Target, a DUF1064 domain-containing protein: MARKKYQISIYEDMTQAEIKVAHFLADQGIWWNFEQPIYVRDDKERPRVWTPDFYLPELGVYIEVCGTDKRDYSYRKKIYEKNKIPVVFIHTYKADKWENYLIKEIGKIHGKRWELIRGL

Starting design, an 84-residue minibinder: SNDERVLRDLRHFMVFFRSMAENAGDNKRRLEIILEFVRESIGEVEDILEKSRHSPVVREALEEAREFLGRLEGHLERRLRELQ

Backbone model:
Amino acid sequence: MARKKYQISIYEDMTQAEIKVAHFLADQGIWWNFEQPIYVRDDKERPRVWTPDFYLPELGVYIEVCGTDKRDYSYRKKIYEKNKIPVVFIHTYKADKWENYLIKEIGKIHGKRWELIRGL
Amino acid sequence: SNDERVLRDLRHFMVFFRSMAENAGDNKRRLEIILEFVRESIGEVEDILEKSRHSPVVREALEEAREFLGRLEGHLERRLRELQ
Repeated sequence: MARKKYQISIYEDMTQAEIKVAHFLADQGIWWNFEQPIYVRDDKERPRVWTPDFYLPELGVYIEVCGTDKRDYSYRKKIYEKNKIPVVFIHTYKADKWENYLIKEIGKIHGKRWELIRGL
Repeated sequence: SNDERVLRDLRHFMVFFRSMAENAGDNKRRLEIILEFVRESIGEVEDILEKSRHSPVVREALEEAREFLGRLEGHLERRLRELQ
């Protein structure tokens, strides 16, 4: 009972942009967790709990879904980089471009993993 | 350990490529993007195997990844020719 209600209500908690991303990931056969909290240390070394929109456990990658406004995400990007958390920021406003952009950005994250493997 | 991290990263990498290629359908542009990453990754794996030192377990995993990427490259090239 509780698990059935959880599955139904999760889409009701999403914005339209988040729904588009969730459907795309499902169409690609990629399992996603919605709003999985993580711990980060901010720029003053203070512990914080942040909630990226999606976590892809099979890929080890997070996704932040950005709305139609271009907000300055440079601070969040800085903190994610400081904490070594691989995150893709996507804007679904630009329809056909965002899906391929997401794939390209995930590919770049994995490309950086080659550098880590080489450095060993 | 470093080996565990490398094996995990390789597993994530293989899942990514398999999922994207299997579910790209007839999307020529997506198939092209995936193929580009496959080719780049083959180069990376070959360079690592040649120039870097890793445990036998990690080296075996890298060799398996190279074989998989080679098969995937051939598959994607064939799919793209069929969409001409």

The site lay mainly along a target helix, running from N100 and I103 past G107, H110, R113 and W114 to I117 and R118, with L120 just beyond. Target residues F24, Q28 to I30, E58 and L59 flanked it. The binder met this surface with its first helix (including V6, D9, H12, F13 and F16) and its second (including R30, F37, E44 and I48). All structures and binding effects described here are computed estimates, and confirming them would take experiments. The starting design served as the initial lead.

V6→Y/D47→Q/I48→Y was predicted to impair binding severely. In the lead, V6 touched target I117, D47 formed a salt bridge with target R118, and I48 lay against target W114, I117 and R118. Two tyrosines may have crowded this end of the site, but the candidate could not be placed reliably, leaving the cause open.

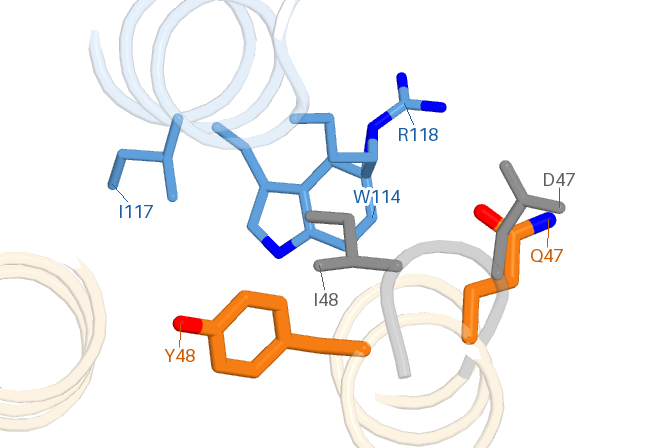
I48→Y and D47→Q near target W114, I117 and R118, with old side chains gray, new ones orange and target residues blue. The close-ups each come from a single predicted structure, whose polar contacts are dashed; the text goes by what most predictions agree on, which may be fewer bonds.

N23→S/E44→Q underperformed in silico. The hydrogen bond from binder position 23 moved from the backbone of target Q28 to its side chain. Q44 still lay on target W114, but offered R118 a neutral hydrogen bond in place of a salt bridge. Either change could have been responsible.

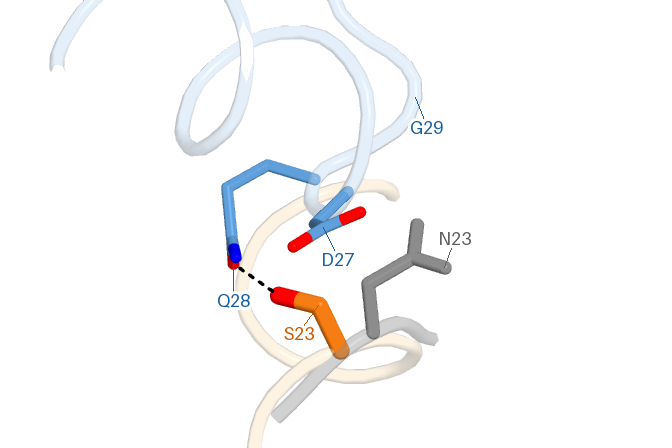
N23→S beside target D27, Q28 and G29.

With R5→T/L10→M/F37→T, predicted affinity decreased sharply. M10 added target I117 to its contact with W114, but T5 no longer held L120, and T37 kept target G107 while losing K104. The shorter threonines probably left surface uncovered, and their β-branching is also less suited to a helix.

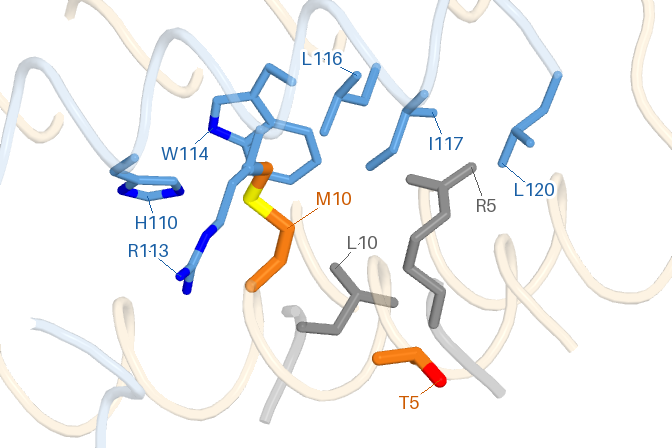
L10→M and R5→T with target H110, R113, W114, L116, I117 and L120.

F16→Y/R29→H/F37→Y was predicted to be strongly deleterious. F16 had occupied a largely nonpolar patch formed by target L59, I103, I106, G107 and H110. Y16 hydrogen-bonded to the I103 backbone but gave up packing against L59 and the I103 side chain. Y37 bonded to the backbone of target K104 and reached K108, while H29 settled against target N100. The new bonds may not have repaid the cost of stripping water from the hydroxyls.

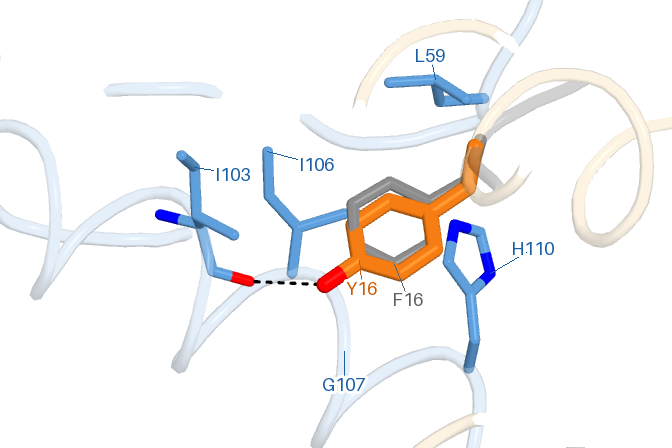
F16→Y among target L59, I103, I106, G107 and H110.

The single substitution F16→R was predicted to bind far more weakly. Arginine abandoned the nonpolar patch for the backbone of target G29 and a salt bridge with E58. The binder shifted, and its H12 lost hold of target L59. Polar contacts at the rim apparently could not replace a ring seated in the patch.

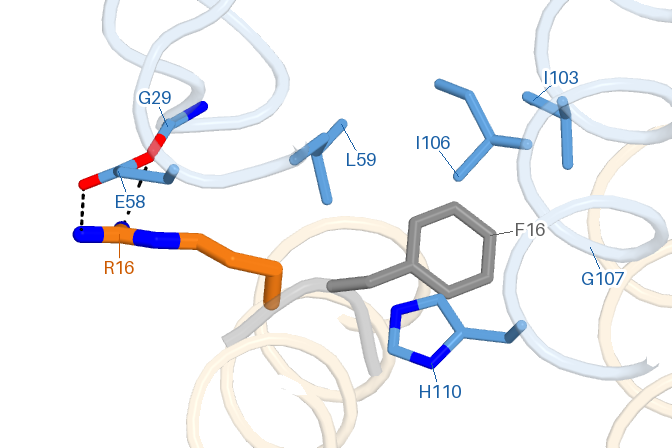
F16→R with target G29, E58, L59, I103, I106, G107 and H110.

R29→S/I33→K underperformed badly in silico and yielded no dependable binding geometry. Binder R29 had only grazed target N100, whereas I33 rested on N100 and K104. A lysine facing K104 might have been repelled, though there was no reliable structure to show it.

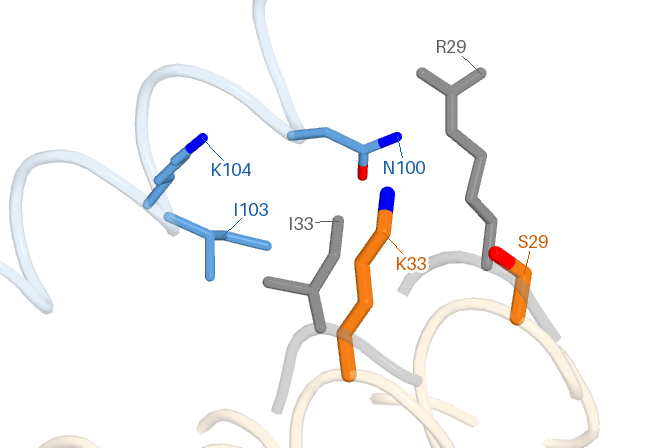
I33→K and R29→S near target N100, I103 and K104.

Predicted affinity increased with V6→I/H12→Y. I6 kept the contact with target I117. Y12 surrendered the histidine's hydrogen bond to the backbone of target L59, but spread across E58, L59, G60 and R113. Binder D9 also gained a salt bridge to R113, and F13 now touched it. The larger ring plausibly bridged the target's loop and helix, although the extra carbon of I6 may have contributed. Both substitutions passed into the current lead.

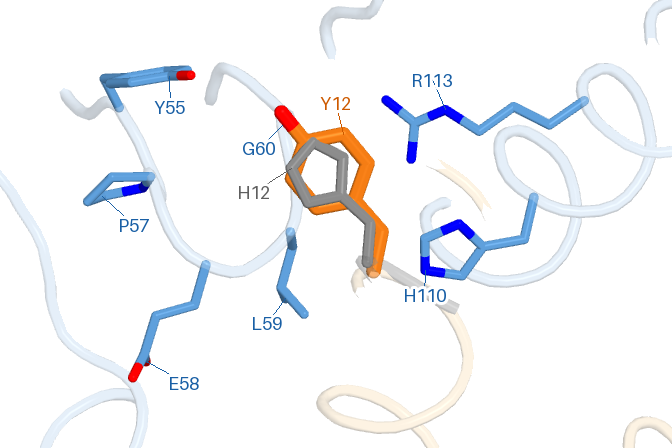
H12→Y with target Y55, P57, E58, L59, G60, H110 and R113.

F13→Y/S41→L was predicted to impair binding greatly. In the current lead, F13 lay against target H110, R113 and W114, and S41 both touched W114 and hydrogen-bonded to it. Leucine cannot make that bond, and both replacements added bulk near the tryptophan. Crowding was a possible explanation, but the modelled complex was too uncertain to check it.

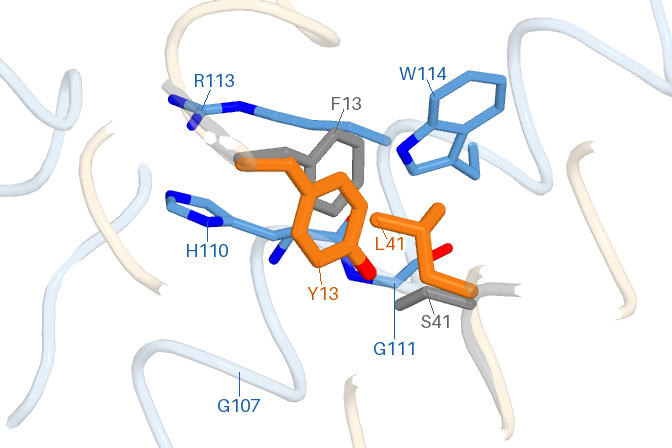
F13→Y and S41→L near target G107, H110, G111, R113 and W114.

For D9→K/L10→F, predicted affinity fell steeply. K9 replaced the salt bridge to target R113 with a like charge. F10 reached beyond target W114 to H110, R113 and I117, but binder Y12 lost L59, G60 and R113. Repulsion, the added bulk or both may have dislodged the tyrosine.

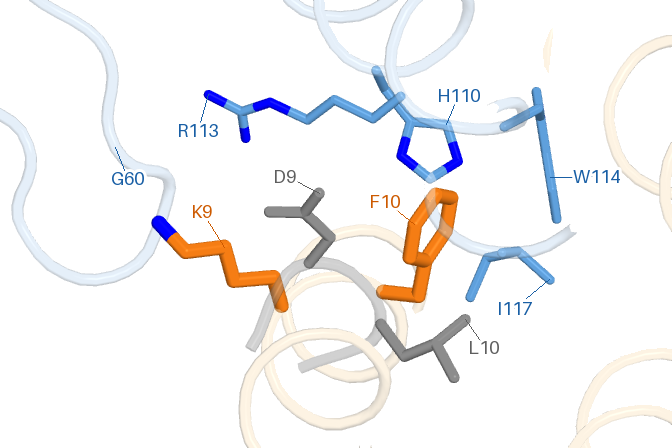
L10→F and D9→K with target G60, H110, R113, W114 and I117.

The R30→K/I48→V candidate was predicted to bind much more weakly, and its placement was unresolved. Binder R30 had lain along target F24 and I103 while hydrogen-bonding to N100; I48 had covered W114, I117 and R118. The substitutions preserved charge and nonpolar character, respectively, so reach or shape may have mattered at one or both positions.

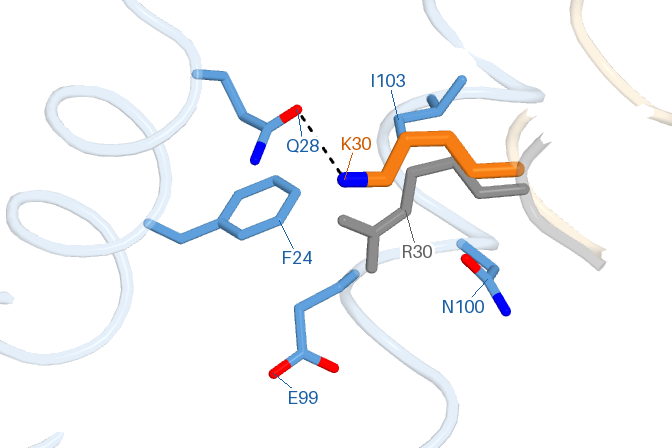
R30→K near target F24, Q28, E99, N100 and I103.

Y12→N/S41→L also underperformed heavily in silico, with no trustworthy arrangement of the complex. It removed the ring spanning target E58 to R113 and the hydroxyl bonded to W114. Both candidates containing L41 had fared this way, which cast suspicion on it without isolating it.

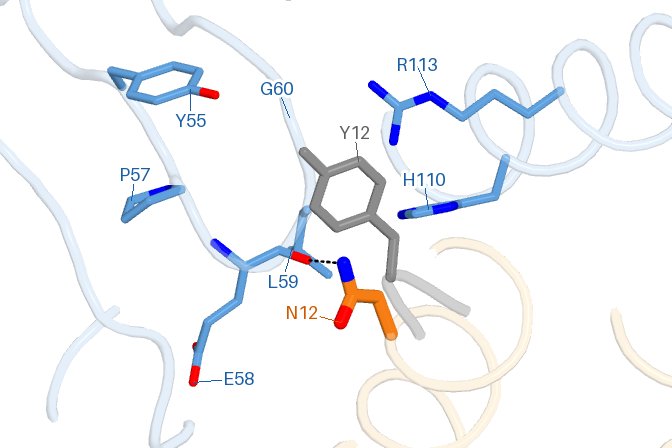
Y12→N with target Y55, P57, E58, L59, G60, H110 and R113.

L10→D/S19→K was predicted to be neutral. D10 left target W114, instead hydrogen-bonding to H110, pairing with R113 and touching I117. Where S19 had made only glancing contact, K19 bonded to the backbone of target G29, lay on I30 and formed a salt bridge with E58. Meanwhile binder D9 lost R113 and I6 lost I117. Gains and losses seemed to cancel, and the current lead stood.

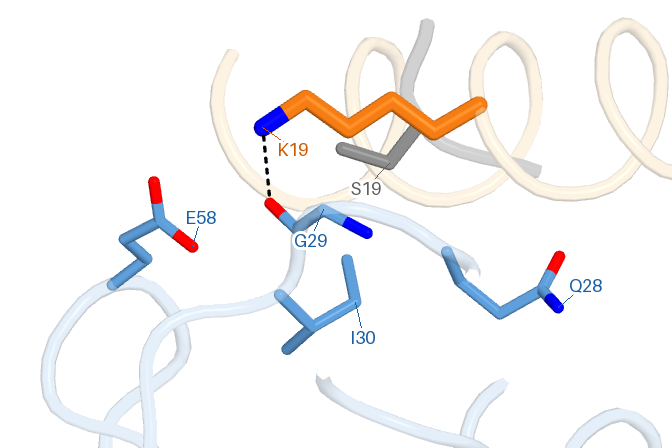
S19→K beside target Q28, G29, I30 and E58.

S19→L/E44→S was predicted to impair binding. L19 merely brushed the target's rim around G29, and S44 stayed on W114 but lost the salt bridge to R118. Binder V15, M20 and R30 also lost contact with target E58, Q28 and F24, respectively. In this setting, little appeared to compensate for those losses.

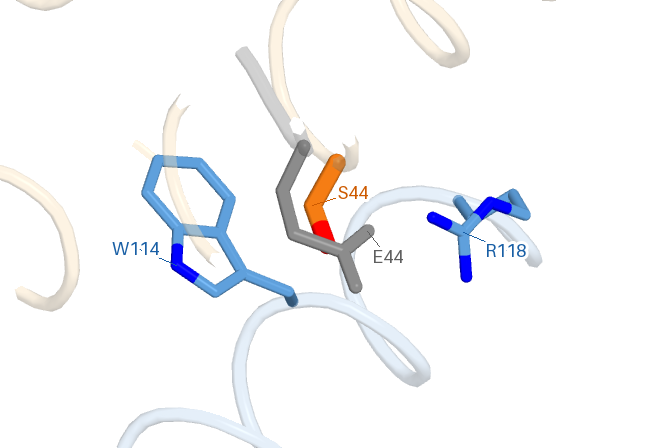
E44→S with target W114 and R118.

A large decrease in predicted affinity followed F13→R/E44→D. R13 still touched target H110 and W114 and bonded to the H110 backbone, but no longer packed against R113. D44 preserved the salt bridge to target R118, while binder D9 lost its own to R113 and S41 lost its packing on W114. A positive charge may have been poorly accommodated so close to R113, although the shorter acid could also have contributed.

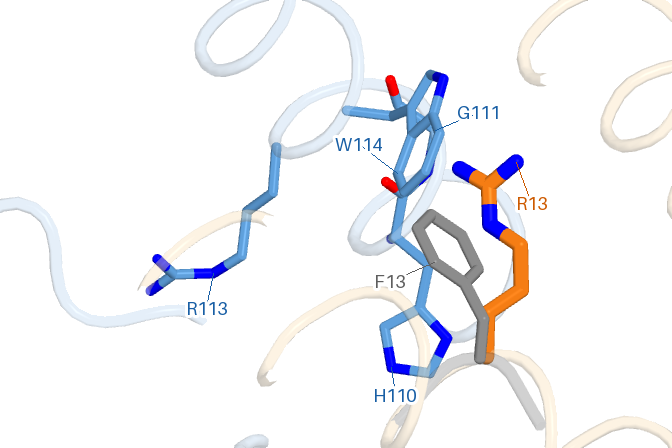
F13→R among target H110, G111, R113 and W114.

F16→W left predicted affinity essentially unchanged and was not adopted. The indole touched the same target residues as the phenyl ring: L59, I103, I106, G107 and H110. The patch seemed to have room for a larger aromatic group without rewarding it.

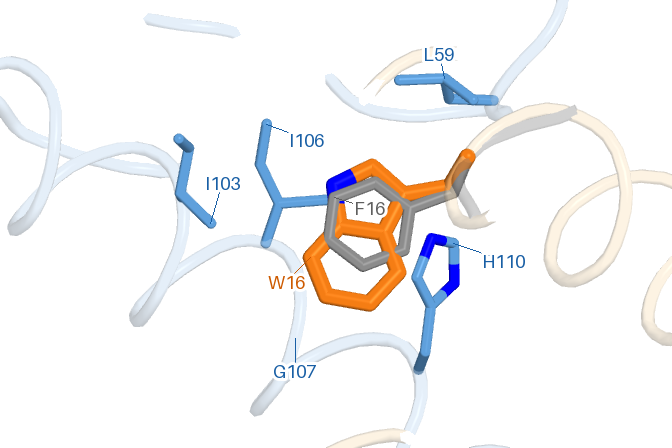
F16→W among target L59, I103, I106, G107 and H110.

D9→L was predicted to improve binding. Leucine gave up the salt bridge to target R113 but still lay against that residue, and extended onto L116 and I117. Binder L10 also gained I117, while F13 lost R113. An exposed ion pair competes with water and often contributes little, so covering this nonpolar surface was probably worth more. L9 joined the current lead.

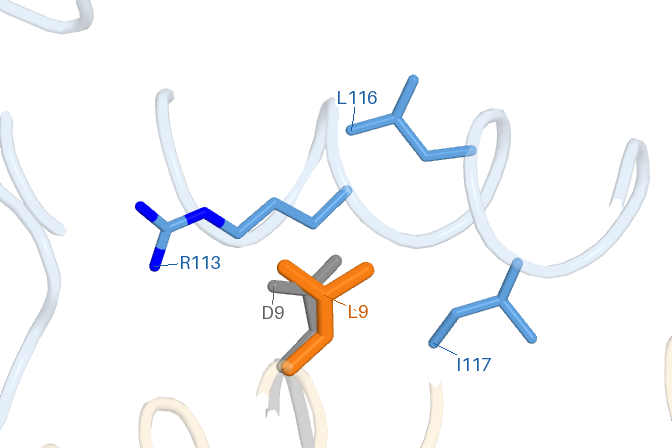
D9→L beside target R113, L116 and I117.

N2→K/S19→L performed about as well as the current lead in silico and was set aside. K2 touched target L120, as asparagine had, and L19 now rested on target G29 and I30. These peripheral contacts appeared to add little.

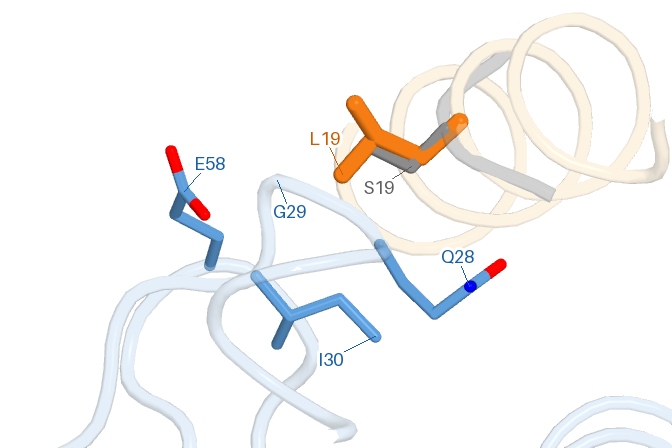
S19→L beside target Q28, G29, I30 and E58.

V15→P/F16→A was predicted to be deleterious. P15 lost the valine's contacts with target E58 and L59, and proline tends to distort a helix. A16 retained only L59 from the nonpolar patch. Binder F17 picked up target I106 and H110, and F37 also reached H110, which may explain why the decline was less severe than with arginine at position 16.

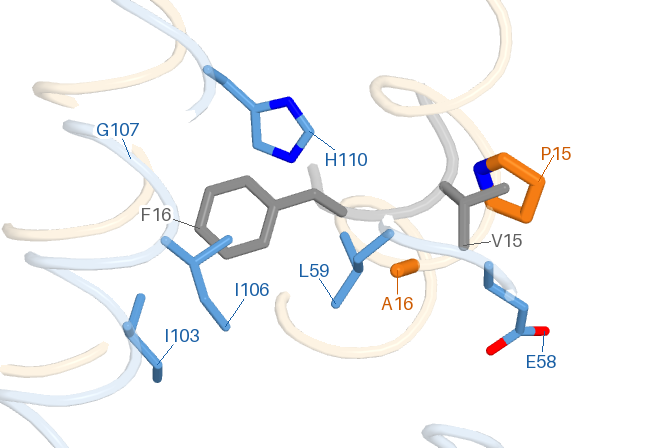
F16→A and V15→P with target E58, L59, I103, I106, G107 and H110.

N2→K/F13→M/E44→S outperformed the current lead in silico. K2 remained on target L120. M13 kept target H110 and W114 and regained R113, perhaps because a flexible chain fitted better beside L9. S44 exchanged the salt bridge to target R118 for a hydrogen bond and removed a negative charge that had come close to target E115; binder S41 recovered its hydrogen bond to W114. K2 and S44 had each appeared earlier without a gain, making M13 a plausible contributor, but it was never tested alone. All three substitutions were retained.

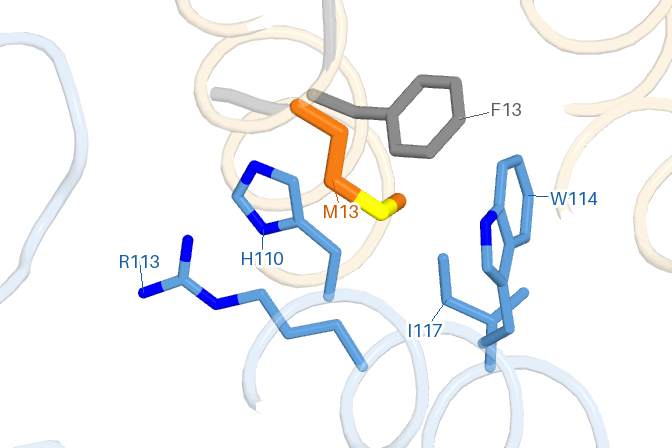
F13→M among target H110, R113, W114 and I117.

This candidate was the best overall. Carrying N2→K/V6→I/D9→L/H12→Y/F13→M/E44→S, it was predicted to bind far more tightly than the starting design, with a confidently modelled interface.

Final design: SKDERILRLLRYMMVFFRSMAENAGDNKRRLEIILEFVRESIGSVEDILEKSRHSPVVREALEEAREFLGRLEGHLERRLRELQ

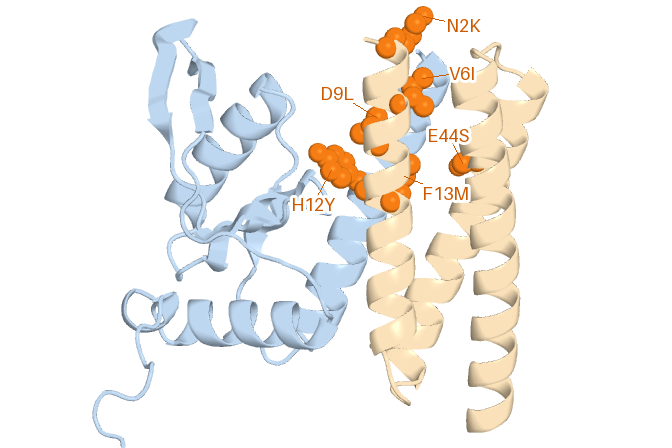
The whole final complex, with the target pale blue, the binder pale orange and side chains that differ from the start as orange spheres.

For this target, the predictions favored broad nonpolar coverage of the long helix and its neighboring loop. The clearest evidence came from single substitutions. Binder position 16 suited phenylalanine or tryptophan in the patch around target L59, I103 and I106, and position 9 preferred leucine to aspartate against target R113, L116 and I117. Combined substitutions supported isoleucine at 6 against target I117, tyrosine at 12 between L59 and R113, and methionine at 13 among H110, R113 and W114.

On the binder's second helix, the favored designs kept R30 at target F24 and N100, I33 and F37 along K104, a small serine at 41 against W114, and I48 beside I117, with D47 pairing with R118. Position 44 could do without its charge in a suitable context, and position 19 offered no evident gain. The predictions argued against arginine at 16 and, less conclusively, against positive charges at 9, 13 or 33 facing the target's basic residues, leucine at 41, proline at 15, and new hydrogen bonds gained at the expense of nonpolar packing.